# Side-chain changes in a minibinder against a bacterial glutathione transferase

The target was a glutathione transferase from Pseudomonadota, and the site spanned its helices and neighbouring loops.

Target sequence: MITIHHLGVSQSDRIVWLMEELGLPYALKWYDRGEDMLAPPEYRALHPSGTAPIITDGDLVMAESTAIVEYISQRHGDGKLSVSVESPDYPHYLYWMQFNNNLQTSVFTKMAYESAGGTEPGPDNVIMTTMSRRGEGLYRALEQRLGESDYLGGPEFSCADIMSIFNLTSLTTLVGARTIDDSMPNTQAYIGRVTSRPAYQKAMSIAGPEASRPD

Starting binder, 73 residues: MRILKTTIKYDPAEDVYYVTVETTEKTLRYIVSRAEDGLGEVTFNGKVVYNSGTSNLAEAAAEFLIEFFSSMQ

Structure prediction before any mutation:
Amino acid sequence: MITIHHLGVSQSDRIVWLMEELGLPYALKWYDRGEDMLAPPEYRALHPSGTAPIITDGDLVMAESTAIVEYISQRHGDGKLSVSVESPDYPHYLYWMQFNNNLQTSVFTKMAYESAGGTEPGPDNVIMTTMSRRGEGLYRALEQRLGESDYLGGPEFSCADIMSIFNLTSLTTLVGARTIDDSMPNTQAYIGRVTSRPAYQKAMSIAGPEASRPD
Amino acid sequence: MRILKTTIKYDPAEDVYYVTVETTEKTLRYIVSRAEDGLGEVTFNGKVVYNSGTSNLAEAAAEFLIEFFSSMQ
Repeated sequence: MITIHHLGVSQSDRIVWLMEELGLPYALKWYDRGEDMLAPPEYRALHPSGTAPIITDGDLVMAESTAIVEYISQRHGDGKLSVSVESPDYPHYLYWMQFNNNLQTSVFTKMAYESAGGTEPGPDNVIMTTMSRRGEGLYRALEQRLGESDYLGGPEFSCADIMSIFNLTSLTTLVGARTIDDSMPNTQAYIGRVTSRPAYQKAMSIAGPEASRPD
Repeated sequence: MRILKTTIKYDPAEDVYYVTVETTEKTLRYIVSRAEDGLGEVTFNGKVVYNSGTSNLAEAAAEFLIEFFSSMQ
């Protein structure tokens, strides 16, 4: 039995989404952020990383959303929503499973550095210049990929799409994240395709940013 | 709740950094100061919420913001 340790307003809603896509049973345990908007001590104690998301499966406690998503797909889902190693799409699936973390690192680092006043992209600010180039390259790669394939891991929806949607829906409101506008029409269409899925909509009603803690 | 703006600002009178996170619902304020071990620590309403790995308080403030955003991931 999978227990999803859901931290309100976090990417643990993606794990709820995966379970709904697979039609698998799960328990949901809800944790509220404190007044400081950080994970509460009881959540941070679940795993040495102190991060979200976290699942339990019997005696197993597992962190890292990419690892969790692949573990559930393979161990509980009979490989549904994973791409077979024998598929010509497998290398794309591997890359796009990692994409979310790559983009997030670049955006979060840039935002923190901007907050410290060290500020303009340019030859005198190598950190800002590097982060700007990396971020723009990742957005360009995303738009190009979605011109070649309807979904990130291939022609069909997969775990790679579950992993990447946060960066395209929630993260776009953060300082330093690129607005997904008409310059990225393939990405705009993709967001529409993915967020229209009934399992996505159900998962967001249960555990999304606007969801209420159940009684 | 959405994050609108974040700032890191030095206060030379107190020799601390302030980290401010402005959101659609409220503004959060954290203080970055030097702990007894010489490393930067972050407090919210007088309670320690983060211990950094650096004696450079500006770096500690940036470290904290990255961790804050990561917990919102």

On the target, a largely nonpolar helical face ran from F108 to A116, with S115 offering a hydroxyl. A loop from R33 to L38 mixed charged and hydrophobic side chains, and L174 and V175 supplied further nonpolar surface.

None of these binders was made or assayed; all structures and binding effects were predicted. Each variant was built on, and compared with, the best design up to that point, called the parent. Mutations always refer to the binder.

1. If the binder took on F44N, its engagement with the target was predicted to be impaired. In the parent, binder F44 sat on the fourth strand and lay against target E35 and D36. The variant could not be placed reliably, so its contacts were unknown. A small polar amide probably could not replace the broad ring covering this loop. F44 was kept.

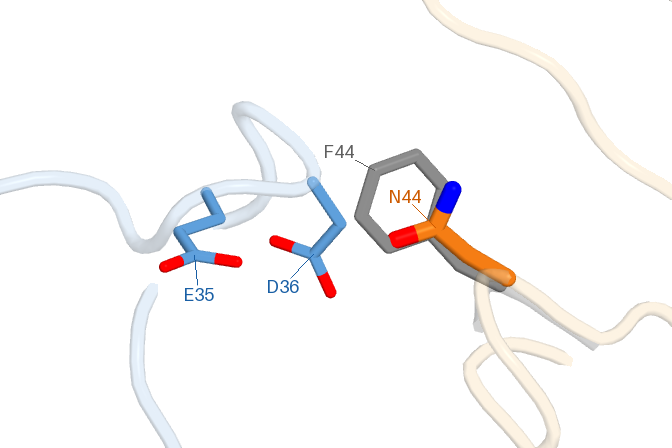
Binder F44N near target E35 and D36, with the variant laid onto the parent's pose, the old side chain gray, the new one orange and target residues blue. These views use one predicted model apiece and draw its polar contacts as dashes; the description keeps to bonds found in a majority of the models.

2. Binding to the target under A58K was predicted to improve. A58, on the binder's helix, had no consistent contact with the target. The lysine reached target A116, resting against it and hydrogen bonding to its backbone. A long side chain with a donor at its tip apparently crossed a gap that alanine could not. This variant became the parent.

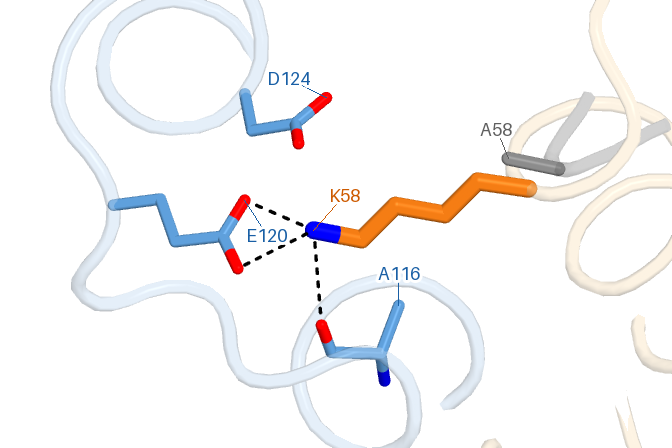
Binder A58K with target A116, E120 and D124.

3. With I3F, binding was expected to stay about level with the parent. This residue, in the binder's N-terminal loop, traded contact with target L174 for target V9. Elsewhere, binder M1 and S71 gained backbone hydrogen bonds to target P209 and A52, respectively, while S71 lost its bonding to target R33 and binder Q73 its backbone pairing with target Q11. Gains and losses may have cancelled, and the mutation was not carried forward.

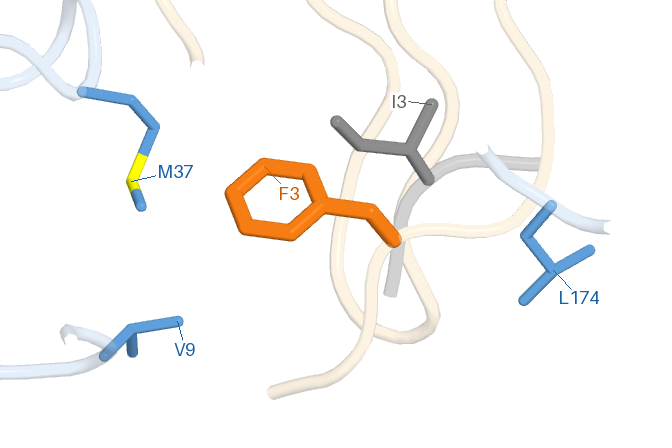
Binder I3F with target V9, M37 and L174.

4. Carrying F44N+I66W, the binder was predicted to bind far worse than the parent. Binder F44 had covered target E35 and D36, and binder I66, on the helix, had fitted against target T109 and A112. No dependable model of the new complex emerged. F44N had already been unfavorable alone, and tryptophan may have added crowding between the helices, but its share was not isolated. Both mutations were dropped.

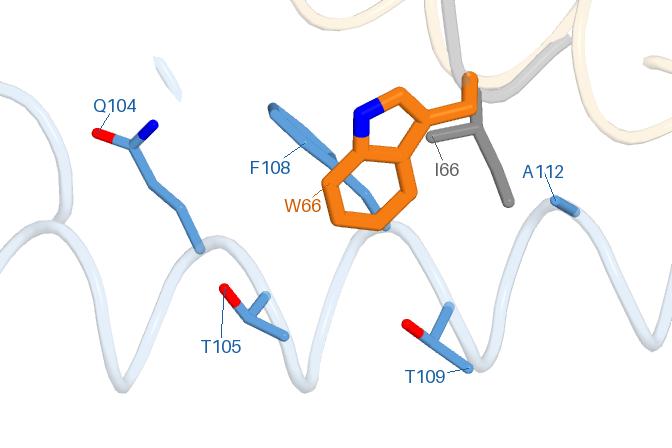
Binder I66W with target Q104, T105, F108, T109 and A112.

5. Versus the parent, T6S was predicted to bind about equally well. On the binder's first strand, both threonine and serine hydrogen bonded to target S115 through backbone and side chain. Serine preserved the hydroxyl, which suggested that threonine's extra methyl group contributed little. T6 stayed.

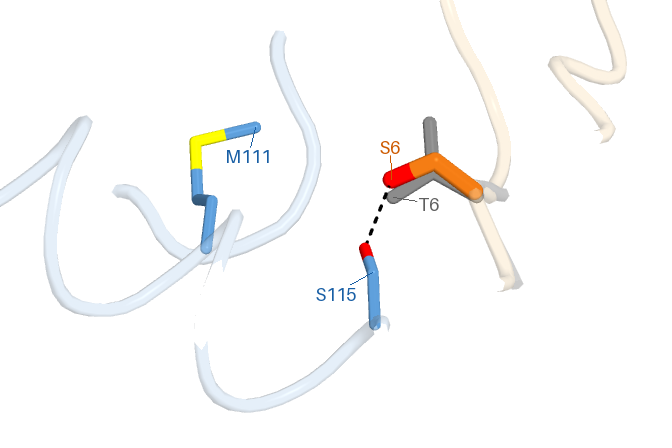
Binder T6S with target M111 and S115.

6. Once K26R+I66V was introduced, the modelled interaction persisted at about the same strength. Binder K26, in a loop, had leaned on target M37, whereas arginine hydrogen bonded to the backbone of target E35. At binder position 66, the shorter valine only grazed target F108 and A112, giving up isoleucine's fit against T109 and A112. The new bond may have offset looser packing, or both changes may have mattered little. Neither was kept.

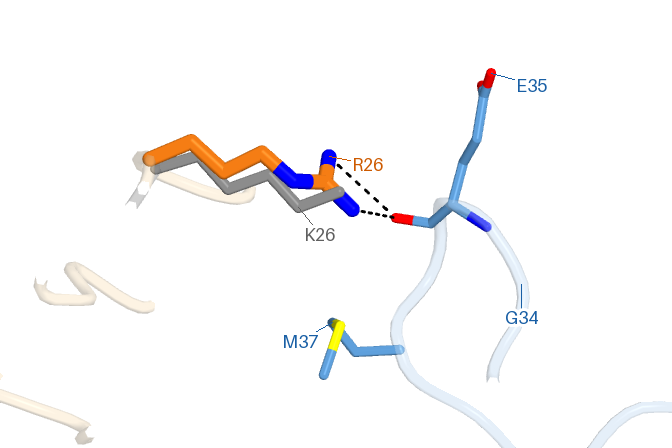
Binder K26R with target G34, E35 and M37.

7. If the binder took on Q73A, its engagement was predicted to be enhanced. Its C-terminal glutamine had touched target Q11 and Q104 and paired with the Q11 backbone. Alanine used its own backbone to hydrogen bond with target Q11, R14 and Q104, and settled against target F108. The smaller side chain plausibly let the chain end sit better among these polar groups. Q73A joined A58K in the parent.

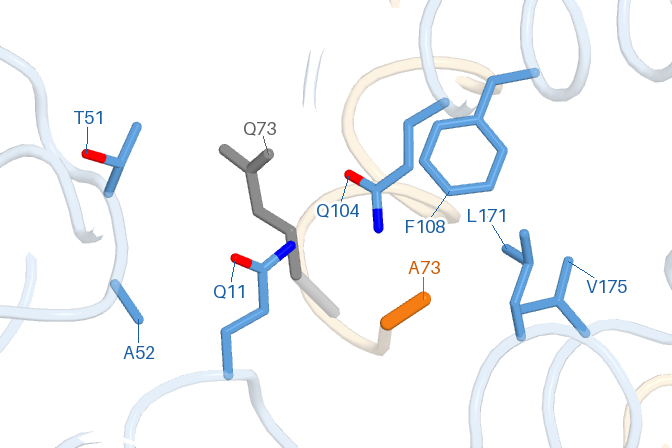
Binder Q73A among target residues including Q11, Q104 and F108.

8. Computed binding under A62I+M72I was greatly improved. Both positions lay on the binder's helix, where A62 had only brushed target A112, and M72 had made glancing contact with target V9, S10, R33 and L174. Binder I62 now packed against target Y113 and A116, and binder I72 against target R33 and V175. Binder K58 also gained a salt bridge to target D124, although binder A73 lost its bond to target Q104. The branched hydrophobic side chains probably filled loosely occupied space, but neither could be credited separately. Both were carried forward.

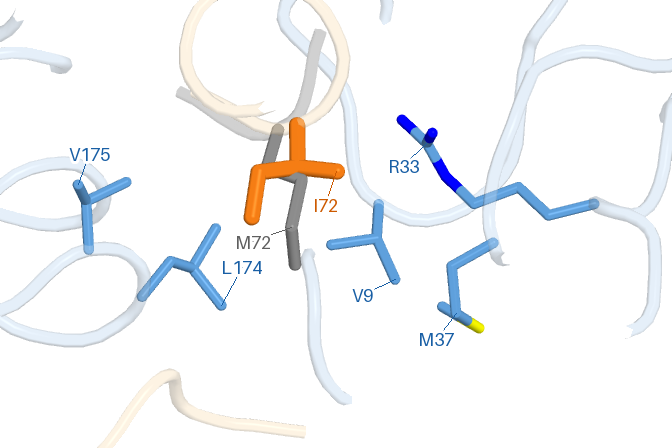
Binder M72I with target V9, R33, M37, L174 and V175.

9. For the I8V+I66M variant, binding was expected to decrease relative to the parent. On the binder's first strand, V8 preserved isoleucine's backbone pairing with target S115 and its contact with S115 and A116. Binder M66 met only target T109, where isoleucine had also reached F108 and A112. Binder K58 switched from target D124 to A116, and binder F69 and S70 lost touch with target V175 and F108, respectively. This suggested a less well seated helix, though the mutations were not tested apart. The parent was retained.

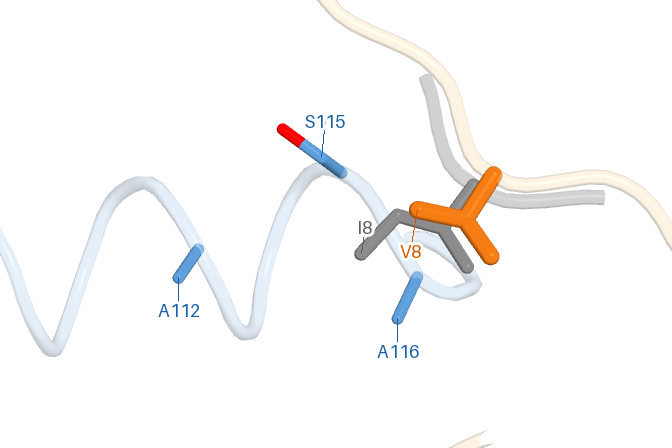
Binder I8V with target A112, S115 and A116.

10. Carrying L65N, the binder was predicted to bind far worse than the parent. Like leucine, the asparagine on the binder's helix touched target A112, and it added a hydrogen bond to target S115. However, binder T6 lost its side-chain bond to that serine, and the salt bridge from binder K58 to target D124 disappeared. Burying an amide means stripping water from it, a cost that merely swapping the serine's partner probably did not repay. L65 was kept.

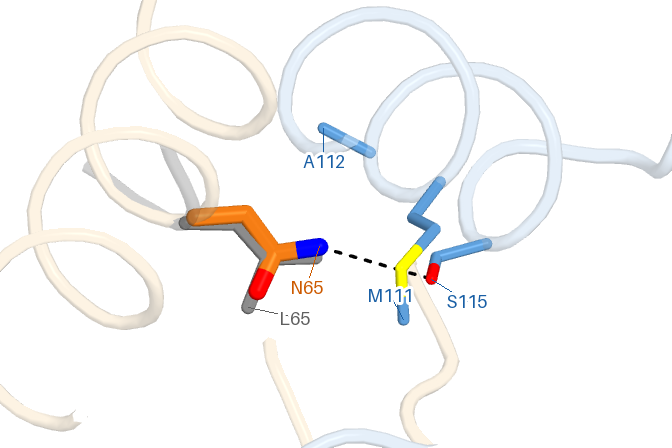
Binder L65N with target M111, A112 and S115.

11. Versus the parent, I3Y+T7S was computed to bind worse. Binder I3 by now paired with the backbone of target L174 and rested on target V175. Tyrosine kept the pairing but shifted its packing to L174. Binder position 7, on the first strand, only skimmed target S115 with either side chain. Binder K26, K58 and I66 lost their respective links to target E35, D124 and F108, while binder I62 gained contact with target A112. The bulky ring may have disturbed the wider fit, but T7S could not be excluded. Neither was adopted.

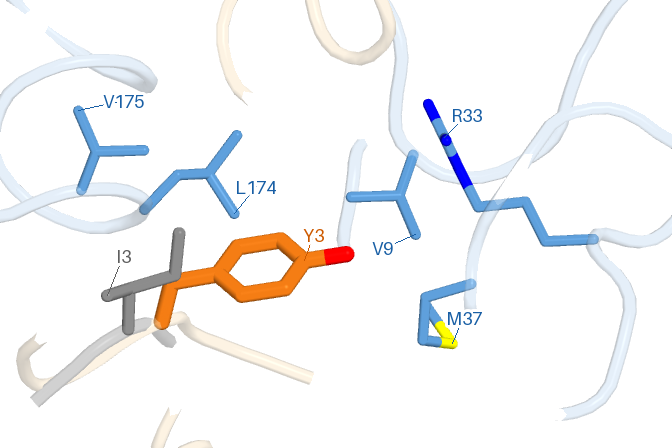
Binder I3Y with target V9, R33, M37, L174 and V175.

12. Once I3F was introduced into the current parent, the predicted interaction weakened. Phenylalanine lay against target M37 and L174 and bonded through its backbone to target T173, replacing isoleucine's L174 backbone pairing and V175 contact. Binder K26 lost its bond to target E35, and binder I66 and S70 came off target F108. The same mutation had been neutral in variant 3, so the parent's newer fit seemed less tolerant of a ring here. I3 stayed.

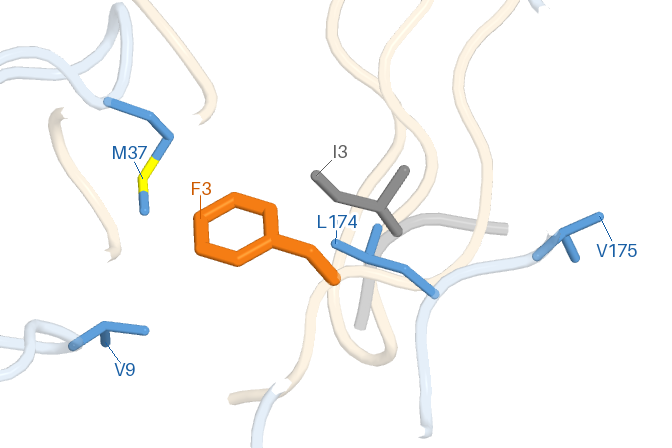
Binder I3F with target V9, M37, L174 and V175.

13. If the binder took on F69I, its engagement was expected to suffer. From the binder's helix, F69 had spanned target F108, M111 and V175. Isoleucine held on to F108 and M111 but missed V175. Hydrophobicity alone appeared insufficient without the ring's reach across the site, and F69 was retained.

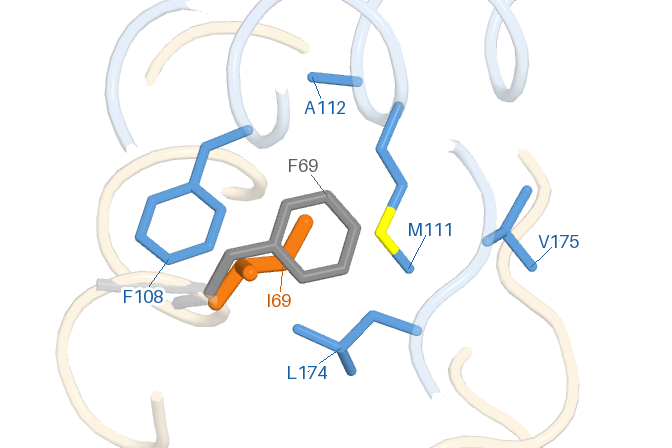
Binder F69I with target F108, M111, A112, L174 and V175.

14. Predicted binding under F69T was severely impaired. Threonine also kept contact with target F108 and M111 and lost V175, so the contacts alone did not explain why it fared worse than isoleucine. Its smaller size and a hydroxyl placed in nonpolar surroundings were the likely reasons. The parent was unchanged.

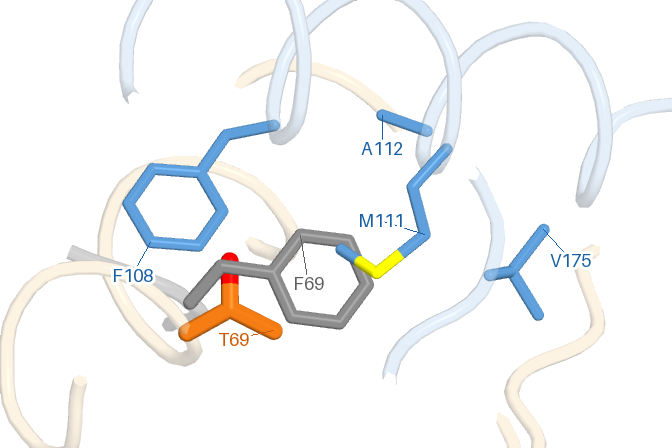
Binder F69T with target F108, M111, A112 and V175.

15. With Y30Q, binding was expected to fall relative to the parent. Y30, on the binder's third strand, had hydrogen bonded to the backbone of target D36, whereas glutamine found no lasting contact. Binder F64 also left target L38, and binder K58 lost its salt bridge to target D124. Glutamine can donate hydrogen bonds, but it presumably lacked the length and rigidity that positioned tyrosine's hydroxyl. Y30 was kept.

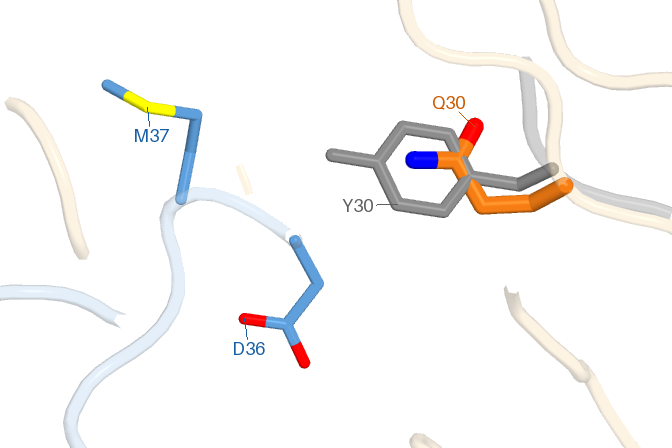
Binder Y30Q with target D36 and M37.

16. Carrying L28D, the binder was modelled as binding worse than the parent. L28, also on the binder's third strand, had nestled against target M37. Aspartate made only marginal contact with target E35 and M37. The methionine lost a hydrophobic partner, and a negative charge beside this acidic loop may have added repulsion. The mutation was discarded.

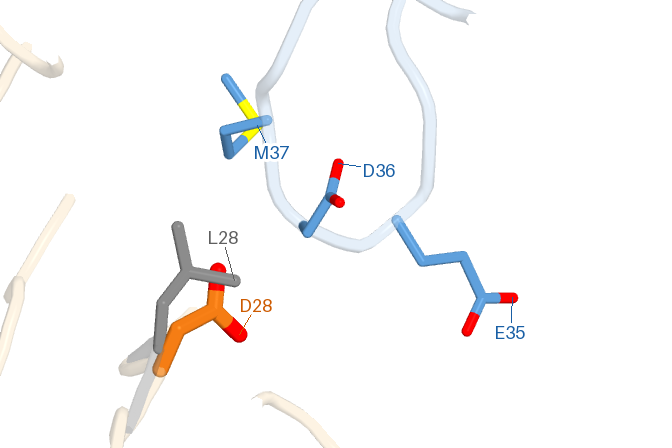
Binder L28D with target E35, D36 and M37.

The best design overall was variant 8, which carried A58K+A62I+M72I+Q73A. It was predicted to bind far better than the start, and its interface was modelled with confidence.

Final sequence: MRILKTTIKYDPAEDVYYVTVETTEKTLRYIVSRAEDGLGEVTFNGKVVYNSGTSNLKEAAIEFLIEFFSSIA

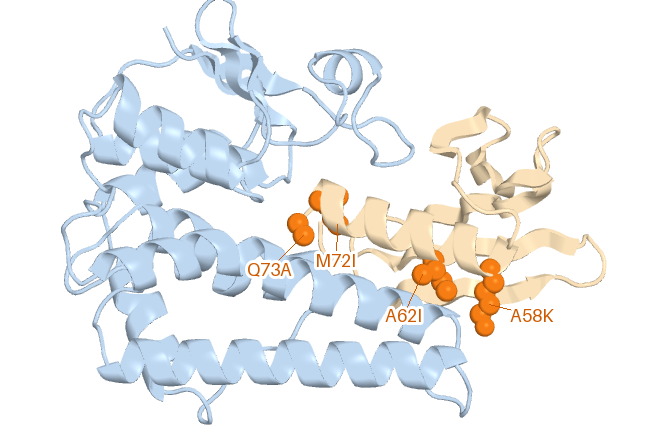
The whole final complex, with the target pale blue, the binder pale orange and the side chains that differ from the start as orange spheres.

Along the binder's helix, the predictions favored well-fitted hydrophobic side chains: leucine at 65 against target A112, phenylalanine at 69 across target F108, M111 and V175, and isoleucines at 62 and 72, tested only as a pair. Isoleucine also suited position 66, although its replacements always came with another mutation. Lysine at 58, within reach of target A116 or D124, and a small alanine at 73 each improved predicted binding on their own.

Against the target's E35–L38 loop, the predictions favored leucine at binder position 28, tyrosine at 30 and phenylalanine at 44. The binder's first strand held target S115 through positions 6 and 8, with either threonine or serine serving at 6. The changes to avoid, by these predictions, were polar or charged replacements at binder positions 28, 44, 65 and 69, shorter side chains at 30 and 69, and, once the other gains were in place, an aromatic ring instead of isoleucine at 3.